Designing a nanobody against an EF-Tu-like domain

The target is a translation elongation factor EF-Tu-like domain-containing protein from Candidatus Curtissbacteria, possibly just one domain of it.

Target sequence: MITNQKVGTVTHYYDKIQVAVVKLTKGDLKIGDKVEFLDKSGSPFTQTVSSMQIEHANIDIAKSGDEFGLKTEKPVKTNSPITKVA

The site spans several strands and their neighboring loops. The binder is a 118-residue nanobody.

Starting binder: QVQLVESGGGLVQAGGSLRLSCAASGSTRSIFFTGWYRQAPGKERELVAAILSAGDGAYYADSVKGRFTISRDNAKNTVYLQMNSLKPEDTAVYYCAAFSLRRKKEYWGQGTQVTVSS

The predicted pose of the binder on its target:
């Protein structure tokens, strides 16, 4: 049974501050959710969503259509998918 | 539109301290993060420290960790760089820059000179 679903794309990555810019295209994403990214070499890794921002504001929920910053544990490949993990 | 004005640079002896200020005006609510960069003659501009406008995100280059502290005062739309234990190799023009996520734009100040004499 496949439970993982692509929810968006990493449209840009700020390497030094380790923030992915994510465009969400499906569903929602909340603090505490688990997501899968591809690292710079294209290898998958998972993390818990711990911090999301739109400009000068923290957000607790990102919805389809949002473009927002998401703090990552490792550098993430630009133009790669973000997948919500069950 | 965002305008940035740096202040606080100057001449200081090695071991001394300076505090740089980056005052933002205009559409400051569009700023996602602010960074301090420096450029010494003949070298590429490098990011020294950066801070998110919200949350707990800050970055320091290895060469300044433990000596420099970046901070923000959102009520004043100002980001600071406290530089302690300054070394001659910290000599550079220091620039602040702000980035807007939704506008995909970078805004730069004109820079402030920091000169550290031995």
């Amino acid at each position: 049974m496949i439970t993982n679903q692509k929810v968006g794309t990493v449209t840009h990555y700020y390497d030094k501050i380790q923030v992915a810019v994510v465009k969400l295209t499906k569903g929602d994403l909340k603090i505490g959710d688990k997501v899968e990214f591809l690292d710079k070499s294209g290898s998958p890794f998972t993390q818990t969503v711990s911090s999301m921002q739109i400009e000068h504001a923290n957000i607790d929920i990102a919805k389809s259509g949002d473009e927002f910053g998401l703090k990552t544990e490792k550098p993430v490949k630009t133009n790669s998918p973000i997948t919500k993990v069950a | 539109q965002v305008q940035l004005v740096e202040s606080g640079g100057g001449l200081v002896q090695a071991g001394g301290s300076l505090r740089l200020s980056c005052a933002a005006s205009g559409s400051t609510r569009s700023i996602f993060f602010t960074g301090w960069y420096r450029q010494a003659p003949g070298k590429e501009r490098e990011l020294v420290a950066a801070i998110l406008s919200a949350g707990d995100g800050a970055y320091y280059a290895d060469s300044v960790k433990g000596r420099f502290t970046i901070s923000r005062d959102n009520a004043k739309n100002t980001v600071y760089l406290q530089m302690n234990s300054l070394k001659p190799e910290d000599t550079a023009v220091y620039y602040c820059a702000a980035f807007s996520l939704r506008r995909k734009k970078e805004y730069w100040g004109q820079g402030t000179q920091v000169t550290v004499s031995s």

Numbering runs sequentially along each chain, not by an antibody scheme. The site's strands carry target Y14, V19, V21, Q53, E67 and F68, and its loops carry K16, I17 and E55 through N58. Every structure and change in binding here comes from prediction, not experiment. Swaps are always in the binder, and each candidate is built on and compared with the best design so far.

Q: What do A54Y in CDR2 and R103I in CDR3 do?

A: The candidate ranks lower. Binder A54 rests against target A57, whereas tyrosine spreads across H56, A57 and N58 and makes a backbone hydrogen bond to Q53. Binder I103 gives up arginine's faint contact with target E55. Hydrogen bonds from binder G55 to target N58 and binder S100 to target E55 disappear, which may outweigh the added surface.

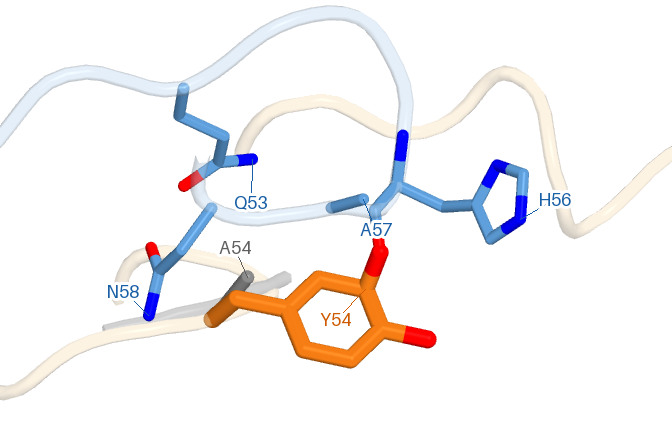
A54Y beside target Q53, H56, A57 and N58, with the old side chain gray, the new one orange and target residues blue. Each close-up shows one of several predicted models, with close polar atoms joined by dashes; the text goes by what most predictions agree on, which may be fewer bonds.

Q: How do A58I in CDR2 and F99D in CDR3 fare?

A: They outperform the start in silico, and both are carried forward. Neither original residue holds a steady contact. Now binder I58 grazes target I17, and binder D99 lies against target Y14, whose hydroxyl could suit a carboxylate. Binder F32 also reaches target Q53 and I54, though a few other contacts fade. Either swap could be responsible.

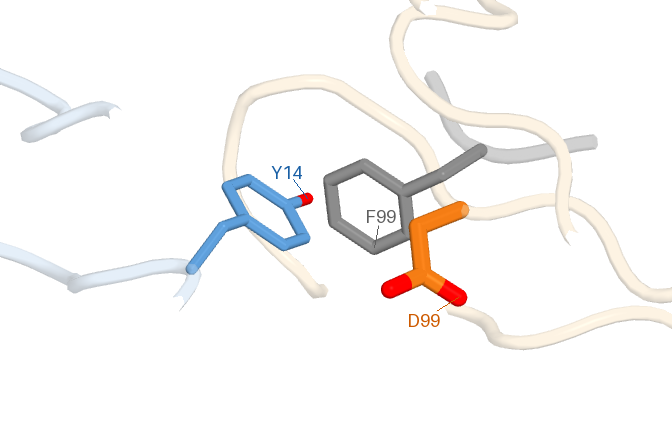
F99D with target Y14.

Q: What about R29S in CDR1, with L52Y and S53R in CDR2?

A: This candidate ranks far lower, and no reliable binding pose emerges. Beforehand, binder R29 meets target H56, binder L52 sits against target I17 and Q53, and binder S53 skims target E55. Tyrosine may be too bulky for the leucine's place, but without a pose that is a guess.

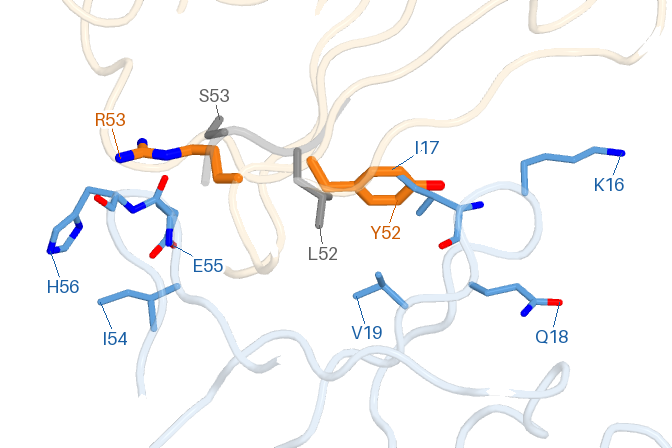
L52Y and S53R laid onto the earlier design's pose, near target K16, I17, Q18, V19, I54, E55 and H56.

Q: What happens with F32Y, L52I and L101V, one in each CDR?

A: The design underperforms badly in silico, with no trustworthy pose. Binder F32 normally nestles among target Y14, V19, Q53, I54, E55 and G69, while binder L101 covers target V21, E55 and F68. Adding a hydroxyl at 32, moving the branch at 52 and shortening 101 could each spoil a close fit.

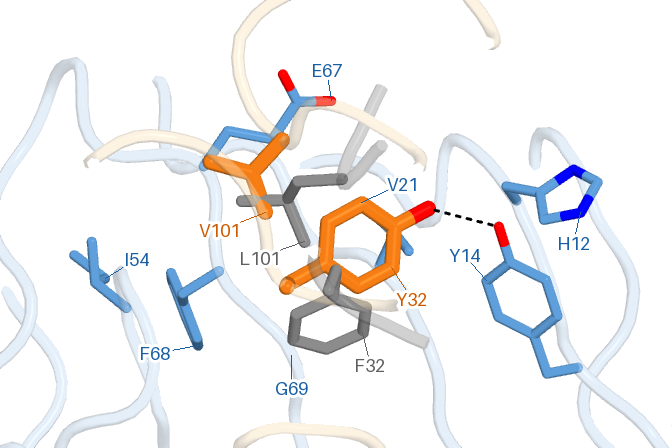
F32Y and L101V with target H12, Y14, V21, I54, E67, F68 and G69.

Q: How do R29Y, L52Q and L101F compare?

A: Together they rank lower. Binder Y29 only brushes target H56 and E55. Binder Q52 leaves target I17 for V19 and hydrogen-bonds to Q53, while binder F101 keeps target V21 and F68 but trades E55 for E67. Binder F32 loses target I54 and E55, and binder D99 loses target Y14, so the central fit may be loosening.

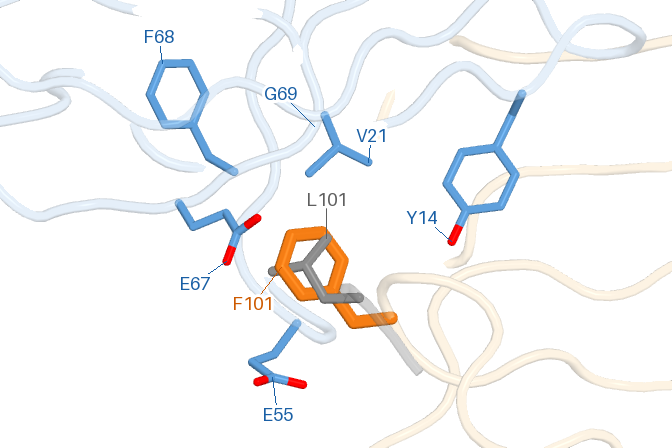
L101F with target Y14, V21, E55, E67, F68 and G69.

Q: What follows from R29Q, Y59K in CDR2, and D99L?

A: The ranking falls far lower, and the complex cannot be modelled with confidence. The swaps alter the contacts of binder R29 with target H56, binder Y59 with target K16 and I17, and binder D99 with target Y14. A lysine facing K16 could be repelled, though nothing isolates that effect.

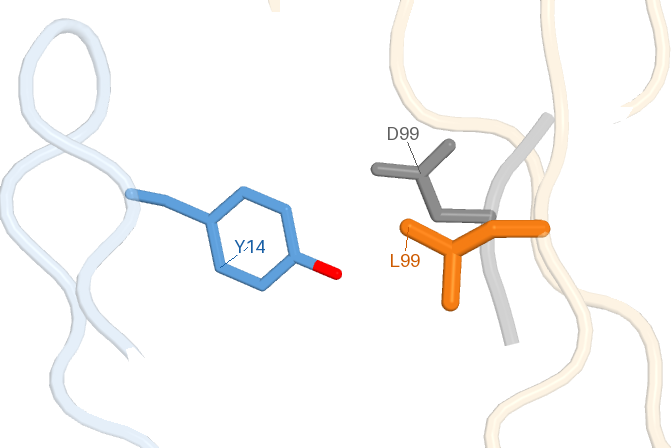
D99L laid onto the earlier design's pose, beside target Y14.

Q: And R29F, S53W and I58T?

A: They underperform in silico. Binder F29 makes a backbone hydrogen bond to target H56, where arginine simply leans on it. Binder W53 covers and hydrogen-bonds to that histidine, unlike the serine, and binder T58 grazes target I17 as isoleucine does. These contacts do not explain the decline.

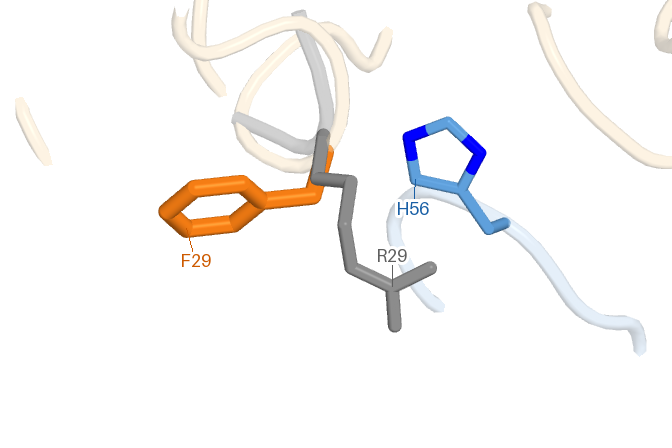
R29F with target H56.

Q: What is the effect of S30Y and F33W in CDR1?

A: The pair ranks far lower. Binder Y30 turns serine's light touch on target E55 into fuller contact, and binder W33 retains phenylalanine's partners, target Y14 and I17. However, binder F32 loses target I54 and E55, and binder L52 loses target Q53. The larger rings may displace their neighbors.

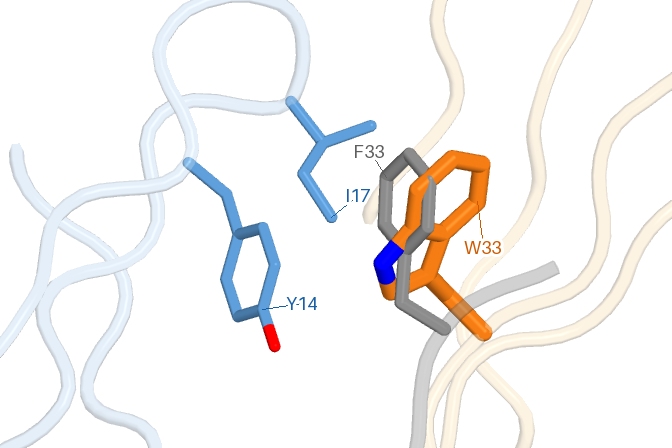
F33W with target Y14 and I17.

Q: What does G57S in CDR2 do alone?

A: It ranks higher and joins the best design so far. Glycine scarcely reaches target I17, but serine settles against it, and binder L52 regains target V19. A small side chain plausibly fills a gap beside this hydrophobic patch and may steady the loop.

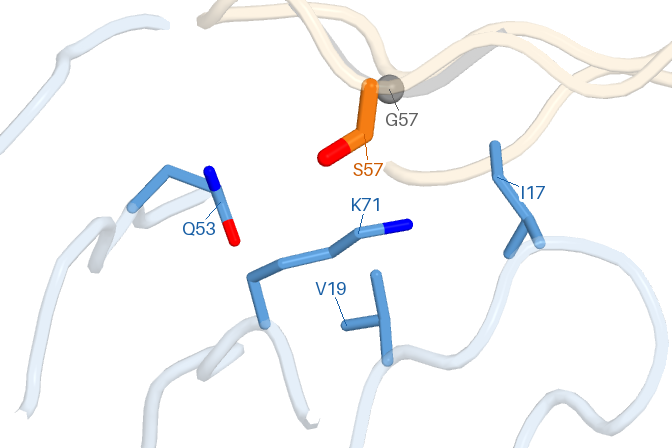
G57S with target I17, V19, Q53 and K71.

Q: How does F33S fare?

A: It underperforms in silico. The binder's phenylalanine bridges target Y14 and I17, whereas serine keeps just a trace of contact with Y14. Binder L52 also loses target V19, although binder K104 picks up target H12. This single swap suggests that the ring supplies useful hydrophobic cover.

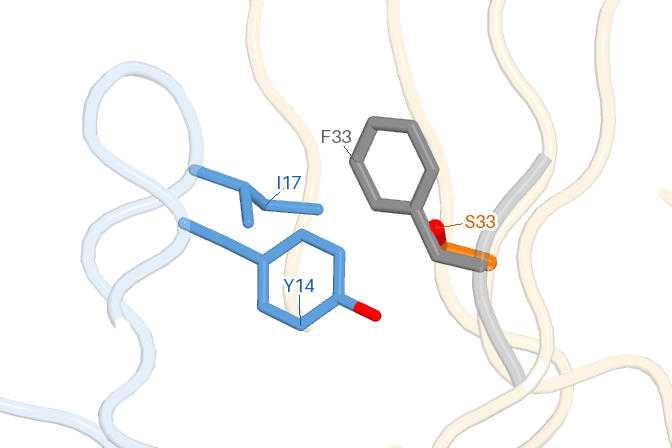
F33S with target Y14 and I17.

Q: What comes of G55S in CDR2, with Y59S and L101F?

A: The result ranks far lower. Binder S55 lacks glycine's backbone hydrogen bond to target N58. Binder S59 keeps target I17 but replaces the ring's contact with K16 by a hydrogen bond to its backbone. Binder F101 gains target Y14 and E67 while losing I54 and E55. Binder F32 loses those same two residues, hinting at an unfavorable shift.

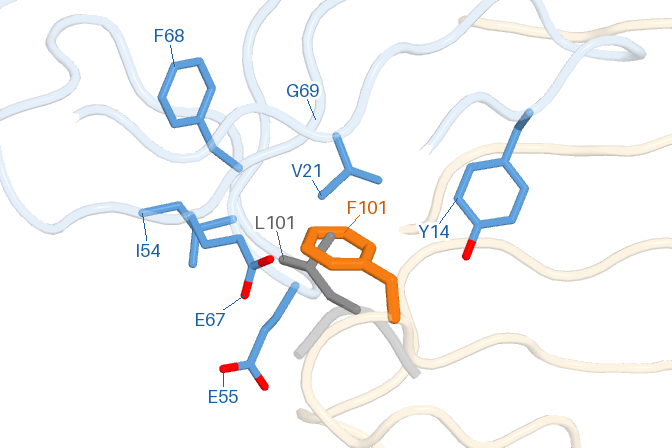
L101F with target Y14, V21, I54, E55, E67, F68 and G69.

Q: What does Y59F change?

A: The ranking is about level, and tyrosine stays. Either ring on the binder lies against target K16 and I17, so the hydroxyl appears dispensable.

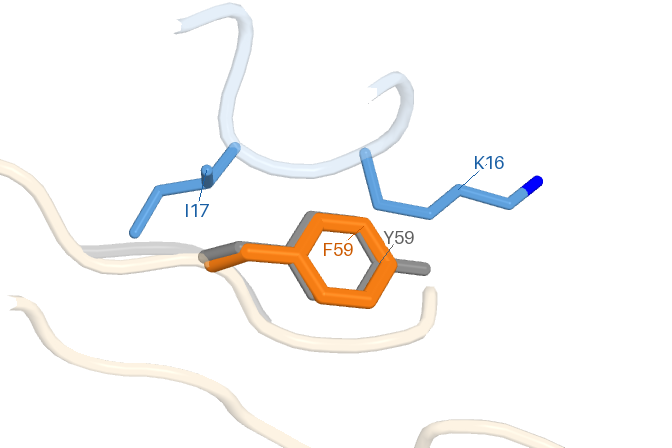
Y59F with target K16 and I17.

Q: How about S53E?

A: This swap ranks lower. In the best design so far, binder S53 contacts target H56, while glutamate merely skirts target E55. Repulsion between the two acids is a reasonable inference. Binder F32 also loses target G69, and binder Y59 loses target I17.

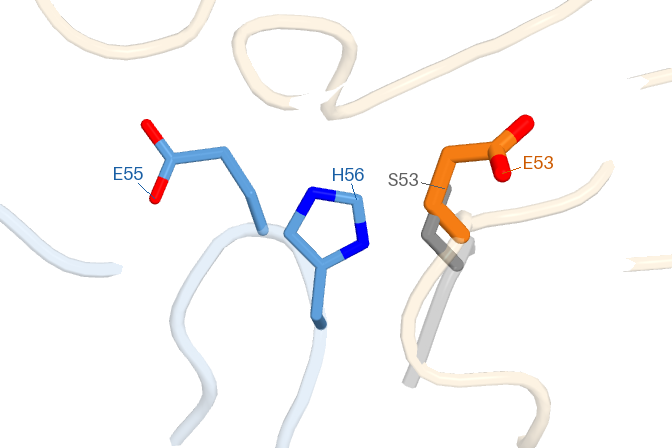
S53E with target E55 and H56.

Q: What happens with R29K and G55E?

A: The candidate underperforms in silico. Two backbone hydrogen bonds go, from binder 29 to target H56 and from binder 55 to target N58. The lysine only brushes target E55, and the glutamate finds no lasting partner. Glycine may permit a loop shape that serine and glutamate disfavor, though neither is tested alone.

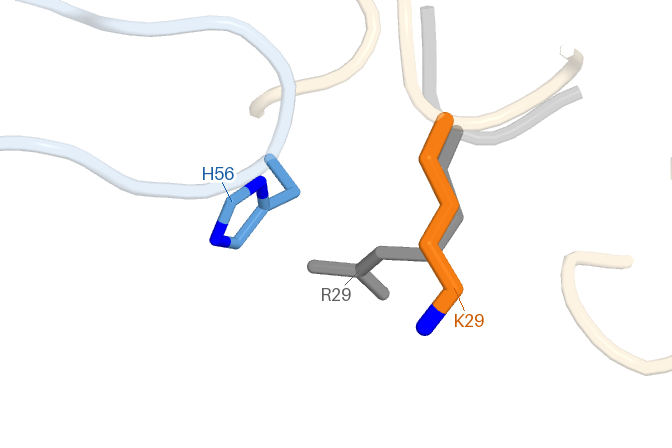
R29K with target H56.

Q: Where do S53H, Y59L and CDR3's K104Q leave the design?

A: It ranks far lower. Binder H53 touches target H56 more lightly than serine does, binder L59 keeps target I17 but drops K16, and binder Q104 loses lysine's marginal contact with target T11. Binder S57 leaves target I17, and binder D99 loses a hydrogen bond to target Y14. New contacts elsewhere apparently cannot compensate.

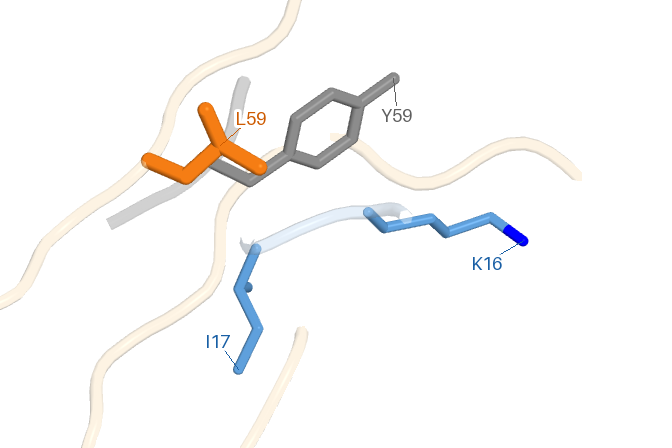
Y59L with target K16 and I17.

Q: What do R29S, S53R and L101W do together?

A: They outperform the best design so far in silico and are kept. Binder S29 gives up a backbone hydrogen bond to target H56. Binder R53 trades contact with H56 for a hydrogen bond to target E55's backbone, bringing positive charge near that acid. Binder W101 leaves target I54, E55 and F68, spans H12, Y14, V21 and E67, and makes a backbone hydrogen bond to Y14. Its broad ring may suit this strand surface, but the credit cannot be divided. R29S and S53R also appear in the poseless candidate with L52Y, so their company evidently matters.

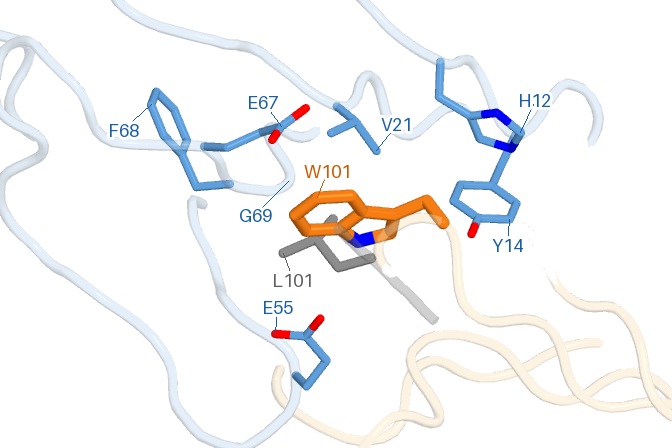
L101W with target H12, Y14, V21, E55, E67, F68 and G69.

The best design overall carries R29S, S53R, G57S, A58I, F99D and L101W. It ranks far higher than the start, with a confidently predicted interface.

Final binder: QVQLVESGGGLVQAGGSLRLSCAASGSTSSIFFTGWYRQAPGKERELVAAILRAGDSIYYADSVKGRFTISRDNAKNTVYLQMNSLKPEDTAVYYCAADSWRRKKEYWGQGTQVTVSS

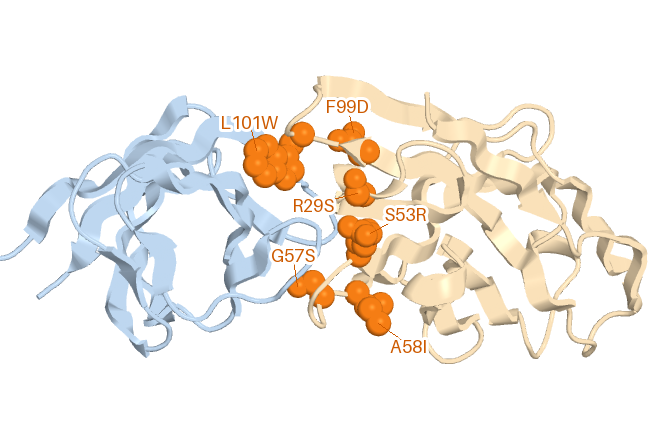
The final complex, with the target pale blue, the binder pale orange and side chains that differ from the start as orange spheres.

The predictions favor hydrophobic cover over target Y14, I17, V19 and V21, supplied by binder F32, F33, L52 and W101. Target K16 and I17 suit an aromatic ring at binder 59, either tyrosine or phenylalanine, with a small serine at 57 alongside. Polar partners complete the fit: binder D99 hydrogen-bonds to target Y14, binder R53 and R102 engage target E55 through its backbone and a salt bridge, and binder G55 hydrogen-bonds to target N58.

The clearest things to avoid are serine at binder 33 and glutamate at 53. Replacing F32, L52 or G55, enlarging 33, removing the ring at 59, or putting valine or phenylalanine at 101 also accompanies lower rankings, though only in combined swaps. Extra contacts alone do not ensure better predicted binding, especially when binder F32 is drawn away from target I54 and E55.